The target was the ferric uptake regulation protein of an Actinomycetota bacterium.

Target sequence: MHHAPEILKKEGHKLTPQRLLVWRVLEEGKHYTANQIHEKIIKKLPGVDLVTVYRTLELLSKHNFVQESTFDSGPAHYEITDQIGHTHVVCRQCKRIEHFEEEKLLTMIKEVCKKKNFDTENIEINISATCKSCLSKAN

Starting nanobody, numbered sequentially along the chain: QVQLQESGGGLVEAGGSLRLSCLGSGLISSFILMGWFRQAPGKEREFVASISRRGTRTNYADSVKGRFTISRDNAKNTVYLQMSSLKPEDTAVYYCAGIKSLLDYVWGQGTQVTVSS

Predicted complex (target, then binder):
Amino acid sequence: MHHAPEILKKEGHKLTPQRLLVWRVLEEGKHYTANQIHEKIIKKLPGVDLVTVYRTLELLSKHNFVQESTFDSGPAHYEITDQIGHTHVVCRQCKRIEHFEEEKLLTMIKEVCKKKNFDTENIEINISATCKSCLSKAN
Amino acid sequence: QVQLQESGGGLVEAGGSLRLSCLGSGLISSFILMGWFRQAPGKEREFVASISRRGTRTNYADSVKGRFTISRDNAKNTVYLQMSSLKPEDTAVYYCAGIKSLLDYVWGQGTQVTVSS
Repeated sequence: MHHAPEILKKEGHKLTPQRLLVWRVLEEGKHYTANQIHEKIIKKLPGVDLVTVYRTLELLSKHNFVQESTFDSGPAHYEITDQIGHTHVVCRQCKRIEHFEEEKLLTMIKEVCKKKNFDTENIEINISATCKSCLSKAN
Repeated sequence: QVQLQESGGGLVEAGGSLRLSCLGSGLISSFILMGWFRQAPGKEREFVASISRRGTRTNYADSVKGRFTISRDNAKNTVYLQMSSLKPEDTAVYYCAGIKSLLDYVWGQGTQVTVSS
């Protein structure tokens, strides 16, 4: 017996086995493309098509369980929303990605937006920089 | 297990404002989402607002968009619901919820909000 999640009840959505499998893949704490999620799911439920994965990701994103990120020019990646340590810094030269959390920065961003009469709905922070290793090689 | 305690409910005239608070007995940052729900007499509990762990994402029920603001202060281990332009239809018991996963919710005891005409 699976109760509908309280957040999903209004739209009449049910928590199907396919939707649970998408969620379980994301619970691993990594980010995946829709194709990667699909590849993992079909090992347990071979009849699931890619469209079902996309529809599930859309539903979960609408309710902020999942967020979409683009790190480069490649396909979108999906992950559980706001995982700790998942603010991104990307080195412009070596493309190394570092993750960190900066709660004070997020608070400042919200306060600035509010003073400017914006009600923030989404904050995504991606920082482009040059890492110390790449700076050292330039010398 | 984290326990949640709401406060700030009460009686207010239509058009007025209230701020609800939800304090956790342990780290609320352990939840993927924190949310507010409400239940009017004889009705099912309904979603009001949610905020993500780091506060980068918020969501609102259509009936409260533009009037209610959810926020969180992880250092104080507290989630807030600022309610403005209150209507009699907003009368309900308001519940704070911590969402551990898609099916795993922790609920507070609720606080009564009554909006008079």

All structures and outcomes described here were predicted by computation, and none was measured in an experiment.

The first variant changed the binder's L to Q at position 33, in CDR1, and S to R at position 52, in CDR2. It was predicted to weaken binding greatly. In the starting design, L33 lay against target N64 and F65, while S52 hydrogen-bonded to target D82. The variant could not be placed reliably on the target, so its contacts were unknown. Arginine may have been too large for the serine's site, or glutamine too polar beside F65. The starting design remained the parent, the design on which further mutations were made.

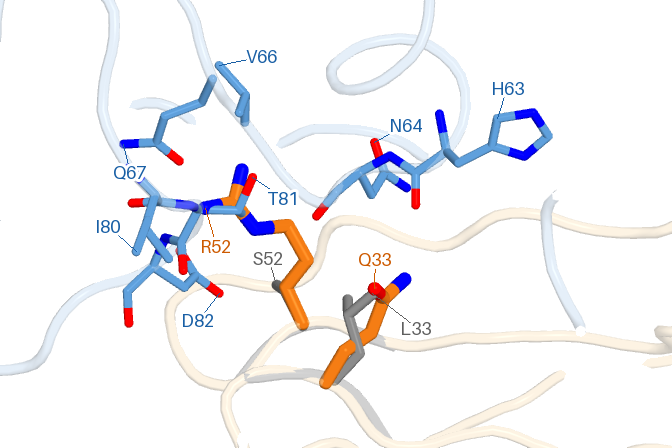
S to R at position 52 and L to Q at position 33, overlaid on the parent's pose near target N64, T81 and D82, with old side chains gray, new ones orange and target residues blue. Each close-up shows one of several predicted models, with close polar atoms joined by dashes; the description keeps to bonds found in a majority of the models.

Changing L to I at both position 33 and position 102, in CDR3, was expected to reduce affinity. I33 kept the leucine's partners, whereas I102 held target L15, W23 and F65 but exchanged P5 and L60 for L8. Binder T58 also lost a backbone hydrogen bond to target N64. Isoleucine branches closer to the backbone than leucine and may have fitted the hydrophobic patch less well, although neither mutation was tested alone.

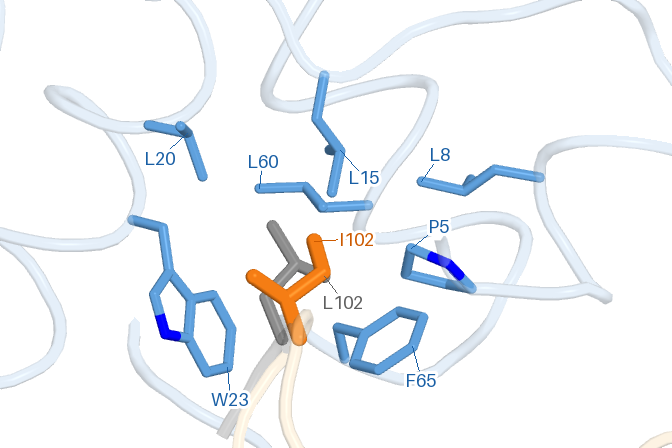
L to I at position 102, among target P5, L8, L15, W23, L60 and F65.

A single CDR3 mutation, Y to L at position 105, was inferior by the score. The tyrosine had rested against target E6, but leucine only grazed target H3 and A4. A new contact between binder L103 and target L20 apparently did not make up for the surface that the broad ring had covered.

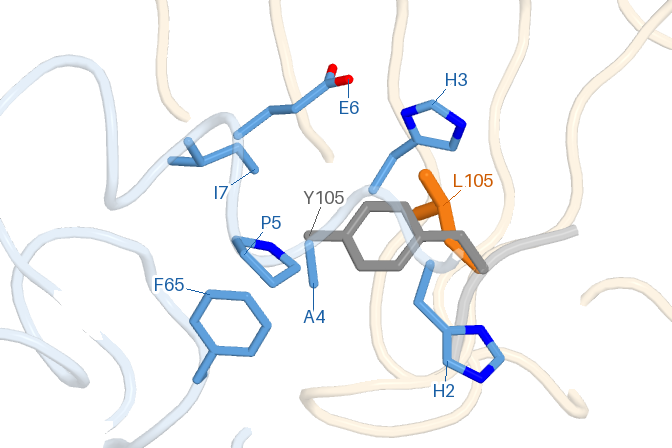
Y to L at position 105, beside target H3, A4, P5 and E6.

In CDR2, R to Q at position 54 together with G to R at position 55 was predicted to weaken binding. Q54 gave up a salt bridge to target D82 and gained a hydrogen bond to E101. R55 reached target E103 and T107 but lost the glycine's backbone hydrogen bond to D82, and binder T56 lost both packing and a backbone bond there. New polar contacts seemed a poor trade for loosening the loop around D82.

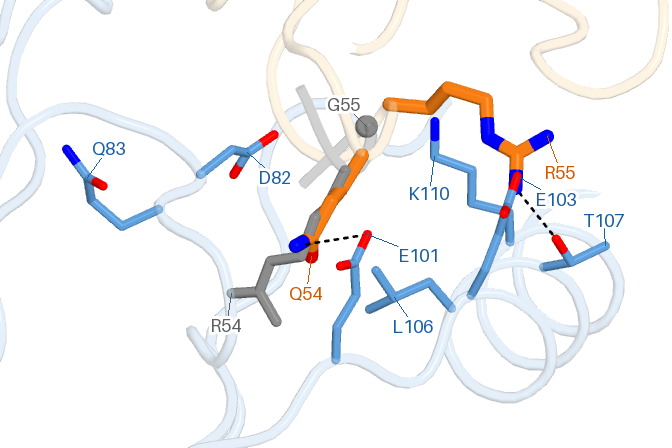
R to Q at position 54 and G to R at position 55, with target D82, E101, E103 and T107.

The next variant paired L to I at position 102 with Y to V at position 105 and was inferior to the parent by the score. I102 again lost target P5 and L60, and the short valine left target E6, only brushing H2 and P5. Thinner packing at either position could have accounted for the result.

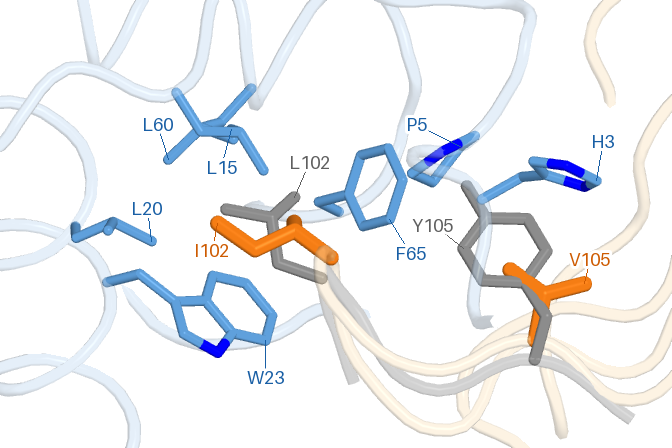
L to I at position 102 and Y to V at position 105, near target P5, L15, W23, L60 and F65.

Mutating T to K at position 58, in CDR2, was expected to enhance affinity. The threonine had hydrogen-bonded to the backbone of target T120. Lysine replaced that bond with a salt bridge to target D119 and lay along E121, while the backbone bonds to N64 and E121 survived. Nearby, binder R57 gained a salt bridge to target E124, and binder Y60 engaged D119 and E121. A long, positive side chain plausibly suited this acidic stretch and helped its neighbours settle there. This variant became the parent.

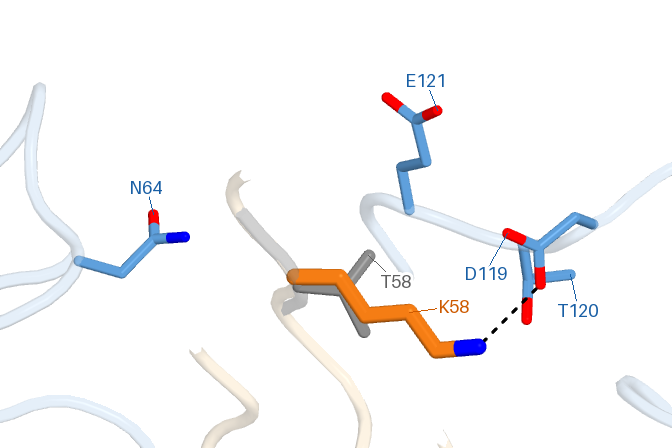
T to K at position 58, with target N64, D119, T120 and E121.

On this parent, T to M at position 56, in CDR2, and S to M at position 101, in CDR3, gave a variant that was far inferior by the score. T56 had hydrogen-bonded to target D82 and nestled against L106 and I123, whereas S101 only skimmed target W23 and E27. No dependable model of the complex emerged. Methionine is longer than threonine and lacks its hydroxyl, which made position 56 a plausible but unproven cause.

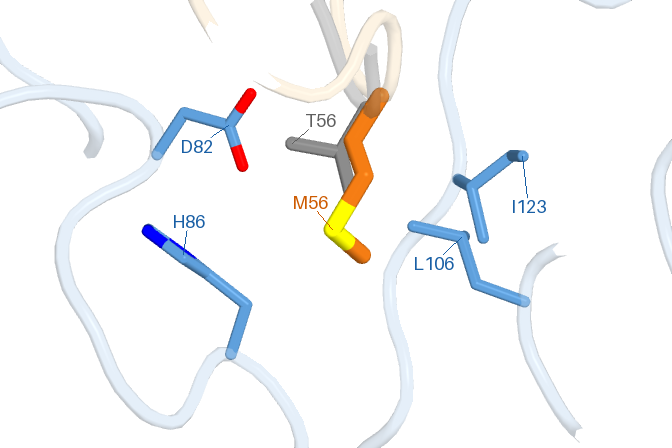
T to M at position 56, among target D82, H86, L106 and I123.

Introducing I to P at both position 32, in CDR1, and position 99, in CDR3, was predicted to weaken binding sharply. P32 kept target W23 but lost I80, and P99 still met target F65. Elsewhere, binder N59 lost its hydrogen bond to the backbone of target K62, and binder Y105 left target E6. Proline restricts the backbone and removes an amide hydrogen, so these distant losses may have reflected altered loop shapes.

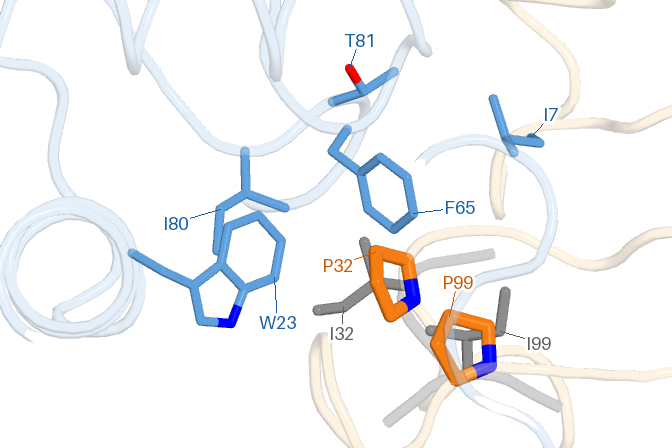
I to P at positions 32 and 99, near target W23, F65 and I80.

R to L at position 53, in CDR2, combined with I to R at position 99, was expected to reduce affinity greatly. R53 had made only glancing contact with target D82 and Q83, while I99 sat against target F65. The variant's binding mode was uncertain. Placing a charge at a hydrophobic contact was a likely penalty, though a contribution from position 53 could not be excluded.

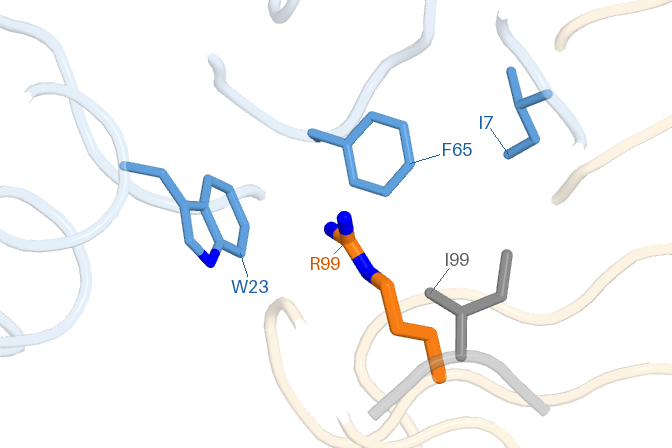
I to R at position 99, overlaid on the parent's pose near target I7, W23 and F65.

T to S at position 56, made alone, was inferior by the score. Serine preserved the hydrogen bonds to target D82 and I123 and even added a backbone bond to D82, but the packing against D82, L106 and I123 disappeared. Because the two side chains differ only by a methyl group, this suggested that threonine's nonpolar bulk mattered even when its polar role was covered.

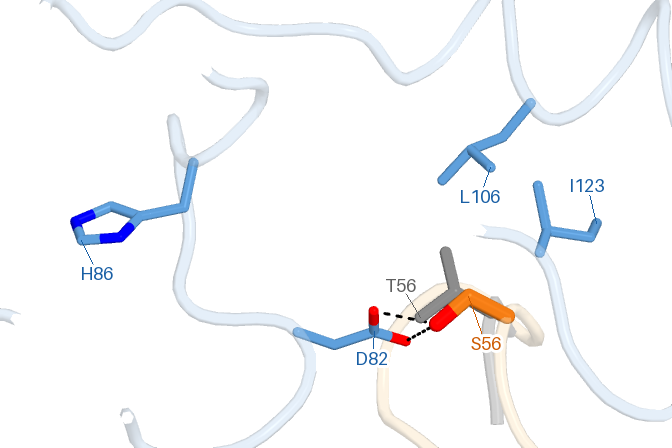
T to S at position 56, with target D82, H86, L106 and I123.

At the neighbouring CDR2 site, R to N at position 57 was predicted to weaken binding. Arginine had stretched across target N64, T81 and N122, hydrogen-bonded to N122 and the backbone of I123, and formed a salt bridge with E124. Asparagine retained only the T81 contact and the bond to N122, probably because it lacked both the reach and the charge for the rest.

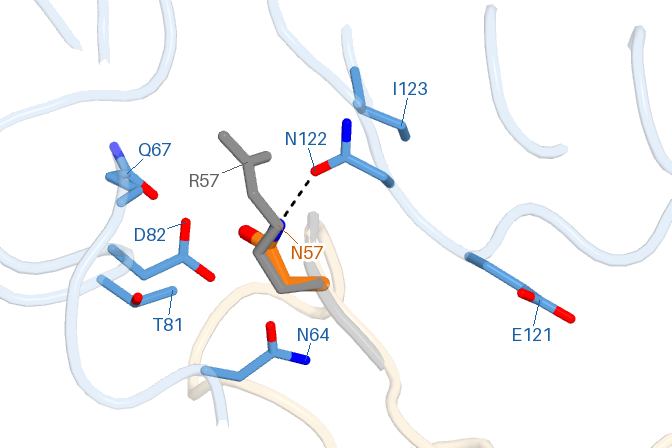
R to N at position 57, beside target N64, T81, N122 and I123.

The variant with S to E at position 52 was far inferior by the score. Serine's small hydroxyl had hydrogen-bonded to target D82, and with glutamate no trustworthy placement was found. Repulsion between the two carboxylates was one likely reason. Crowding was another, and it would also fit the earlier variant that carried arginine here.

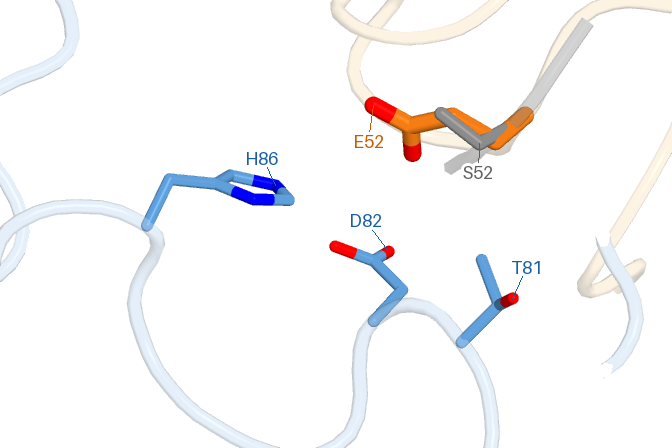
S to E at position 52, near target T81, D82 and H86.

Combining G to R at position 55 with K to G at position 58 was expected to reduce affinity severely. G55 had sat lightly beside target D82, K110 and I123, and K58 had supplied the salt bridge to target D119. The new contacts could not be established. Removing the lysine presumably undid its earlier benefit, while arginine may have strained a turn that suited glycine.

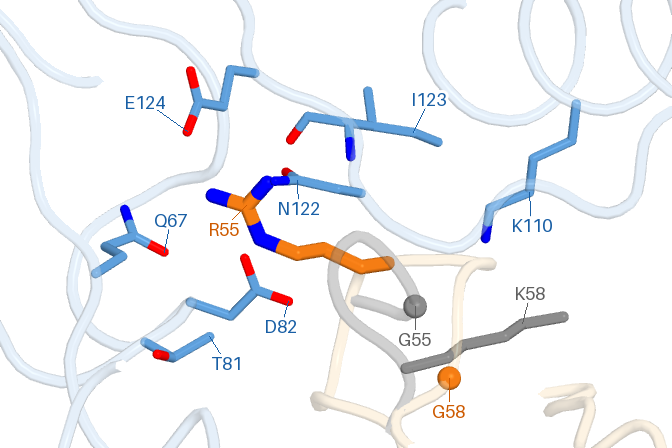
G to R at position 55 and K to G at position 58, overlaid on the parent's pose near target D82, K110, I123 and E124.

S to H at position 101 was predicted to weaken binding. Histidine formed a hydrogen bond with target E27, which serine had hardly reached. However, binder R45 lost its salt bridge to target E6, and binder R54 traded a salt bridge with target E101 for one with D82. The local contacts did not explain the result, and the cost may have lain in these shifts elsewhere.

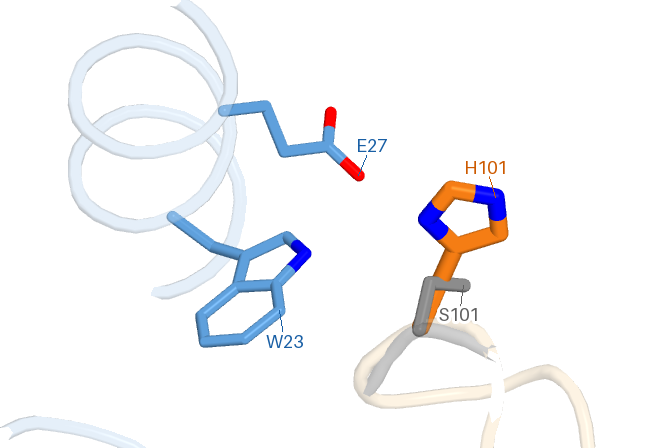
S to H at position 101, with target W23 and E27.

I to S at position 28, in CDR1, alongside S to I at position 101, proved far inferior by the score. I28 had no consistent contact with the target and S101 only marginal ones, yet the variant could not be positioned with confidence. Lost contacts offered little explanation. I28 might have supported its own loop, or a branched residue at position 101 might have crowded target W23.

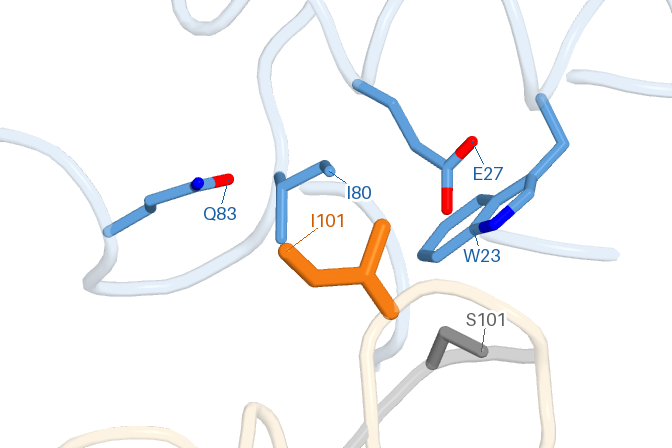
S to I at position 101, overlaid on the parent's pose near target W23, E27, I80 and Q83.

S to Y at position 52 and L to D at position 103, in CDR3, were together expected to reduce affinity greatly. S52 had bonded to target D82, and L103 had leaned on target L15 and L20. The model gave no reliable arrangement for the variant. A bulky ring at the serine's site and a charge beside the target's leucines were both plausible liabilities.

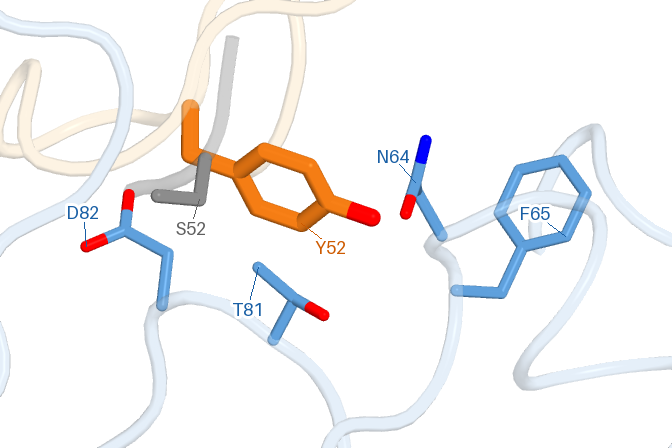
S to Y at position 52, among target N64, F65, T81 and D82.

R to L at position 54 with Y to M at position 105 was predicted to strengthen binding. Leucine gave up salt bridges to target E101 and E103, but kept the backbone hydrogen bond to D82 and added packing against G85 and H86. Binder R53 took over the salt bridge to E101. M105 retained the tyrosine's contact with target P5, though not with E6. Closer packing at position 54, with a neighbour supplying the charge, may have driven the gain, but the two mutations were not separated. Both were carried into the new parent.

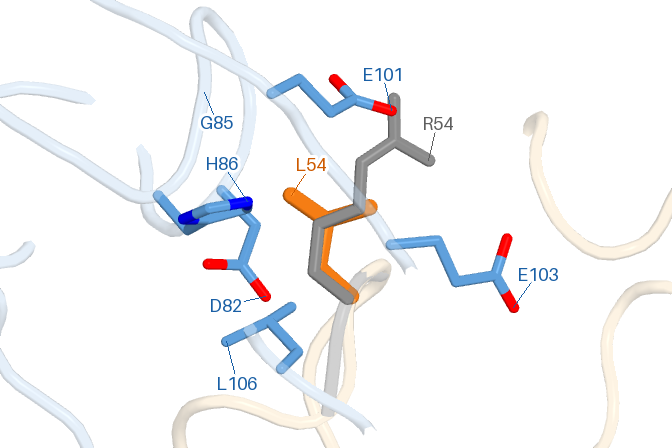
R to L at position 54, with target D82, G85, H86, E101 and E103.

G to S at position 55 plus R to I at position 57 was far inferior to that parent by the score. S55 lost the glycine's backbone hydrogen bond to target D82. I57 still met target N64 and T81, but forfeited the hydrogen bonds to N122 and I123 and the salt bridge to E124. Binder L54 and T56 picked up new contacts, which apparently could not offset these polar losses.

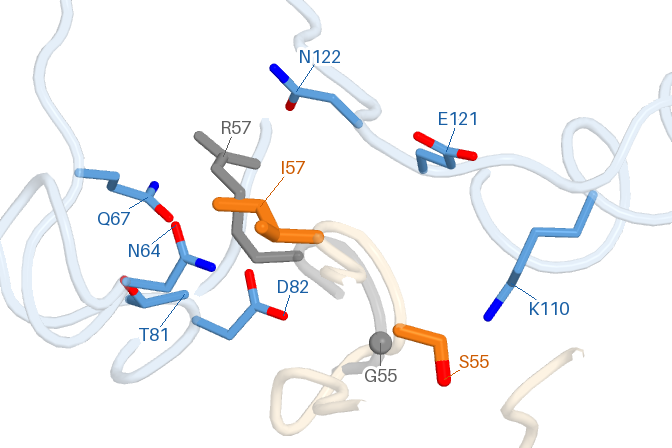
R to I at position 57 and G to S at position 55, near target N64, T81, D82, K110 and N122.

The best design overall therefore carried R to L at position 54, T to K at position 58 and Y to M at position 105. It was far superior to the starting design by the score, and its interface was predicted with moderate confidence.

Final sequence: QVQLQESGGGLVEAGGSLRLSCLGSGLISSFILMGWFRQAPGKEREFVASISRLGTRKNYADSVKGRFTISRDNAKNTVYLQMSSLKPEDTAVYYCAGIKSLLDMVWGQGTQVTVSS

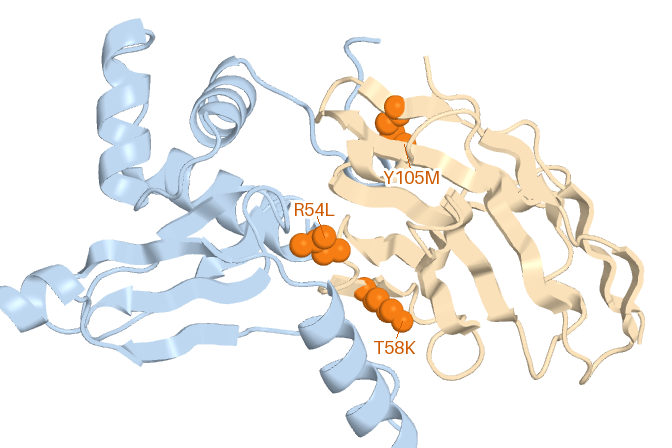
The whole final complex, with the target pale blue, the binder pale orange and the side chains that differ from the start as orange spheres.

For this target, the predictions favored a CDR2 fitted closely around target D82 and the acidic stretch from D119 to E124. On the binder, that meant a small hydroxyl at position 52, glycine at 55, threonine with both hydroxyl and methyl at 56, and long, positive side chains at 57 and 58. Leucine at 54 was favored when paired with methionine at 105, with R53 available to meet target E101. The target's hydrophobic surface, including L15, L20, W23, L60, F65 and I80, was best matched by the binder's aliphatic I32, L33, I99, L102 and L103, while framework F37, F47 and W107 covered target E6 and I7.

Single mutations argued against glutamate at binder position 52, shorter side chains at 56 and 57, histidine at 101 and leucine at 105. With less certainty, paired mutations argued against bulk at 52 or 55, proline at 32 or 99, and charge at 99 or 103. Throughout, the predictions favored new contacts mainly when the CDR2 hydrogen bonds around target D82 and the hydrophobic packing stayed largely intact.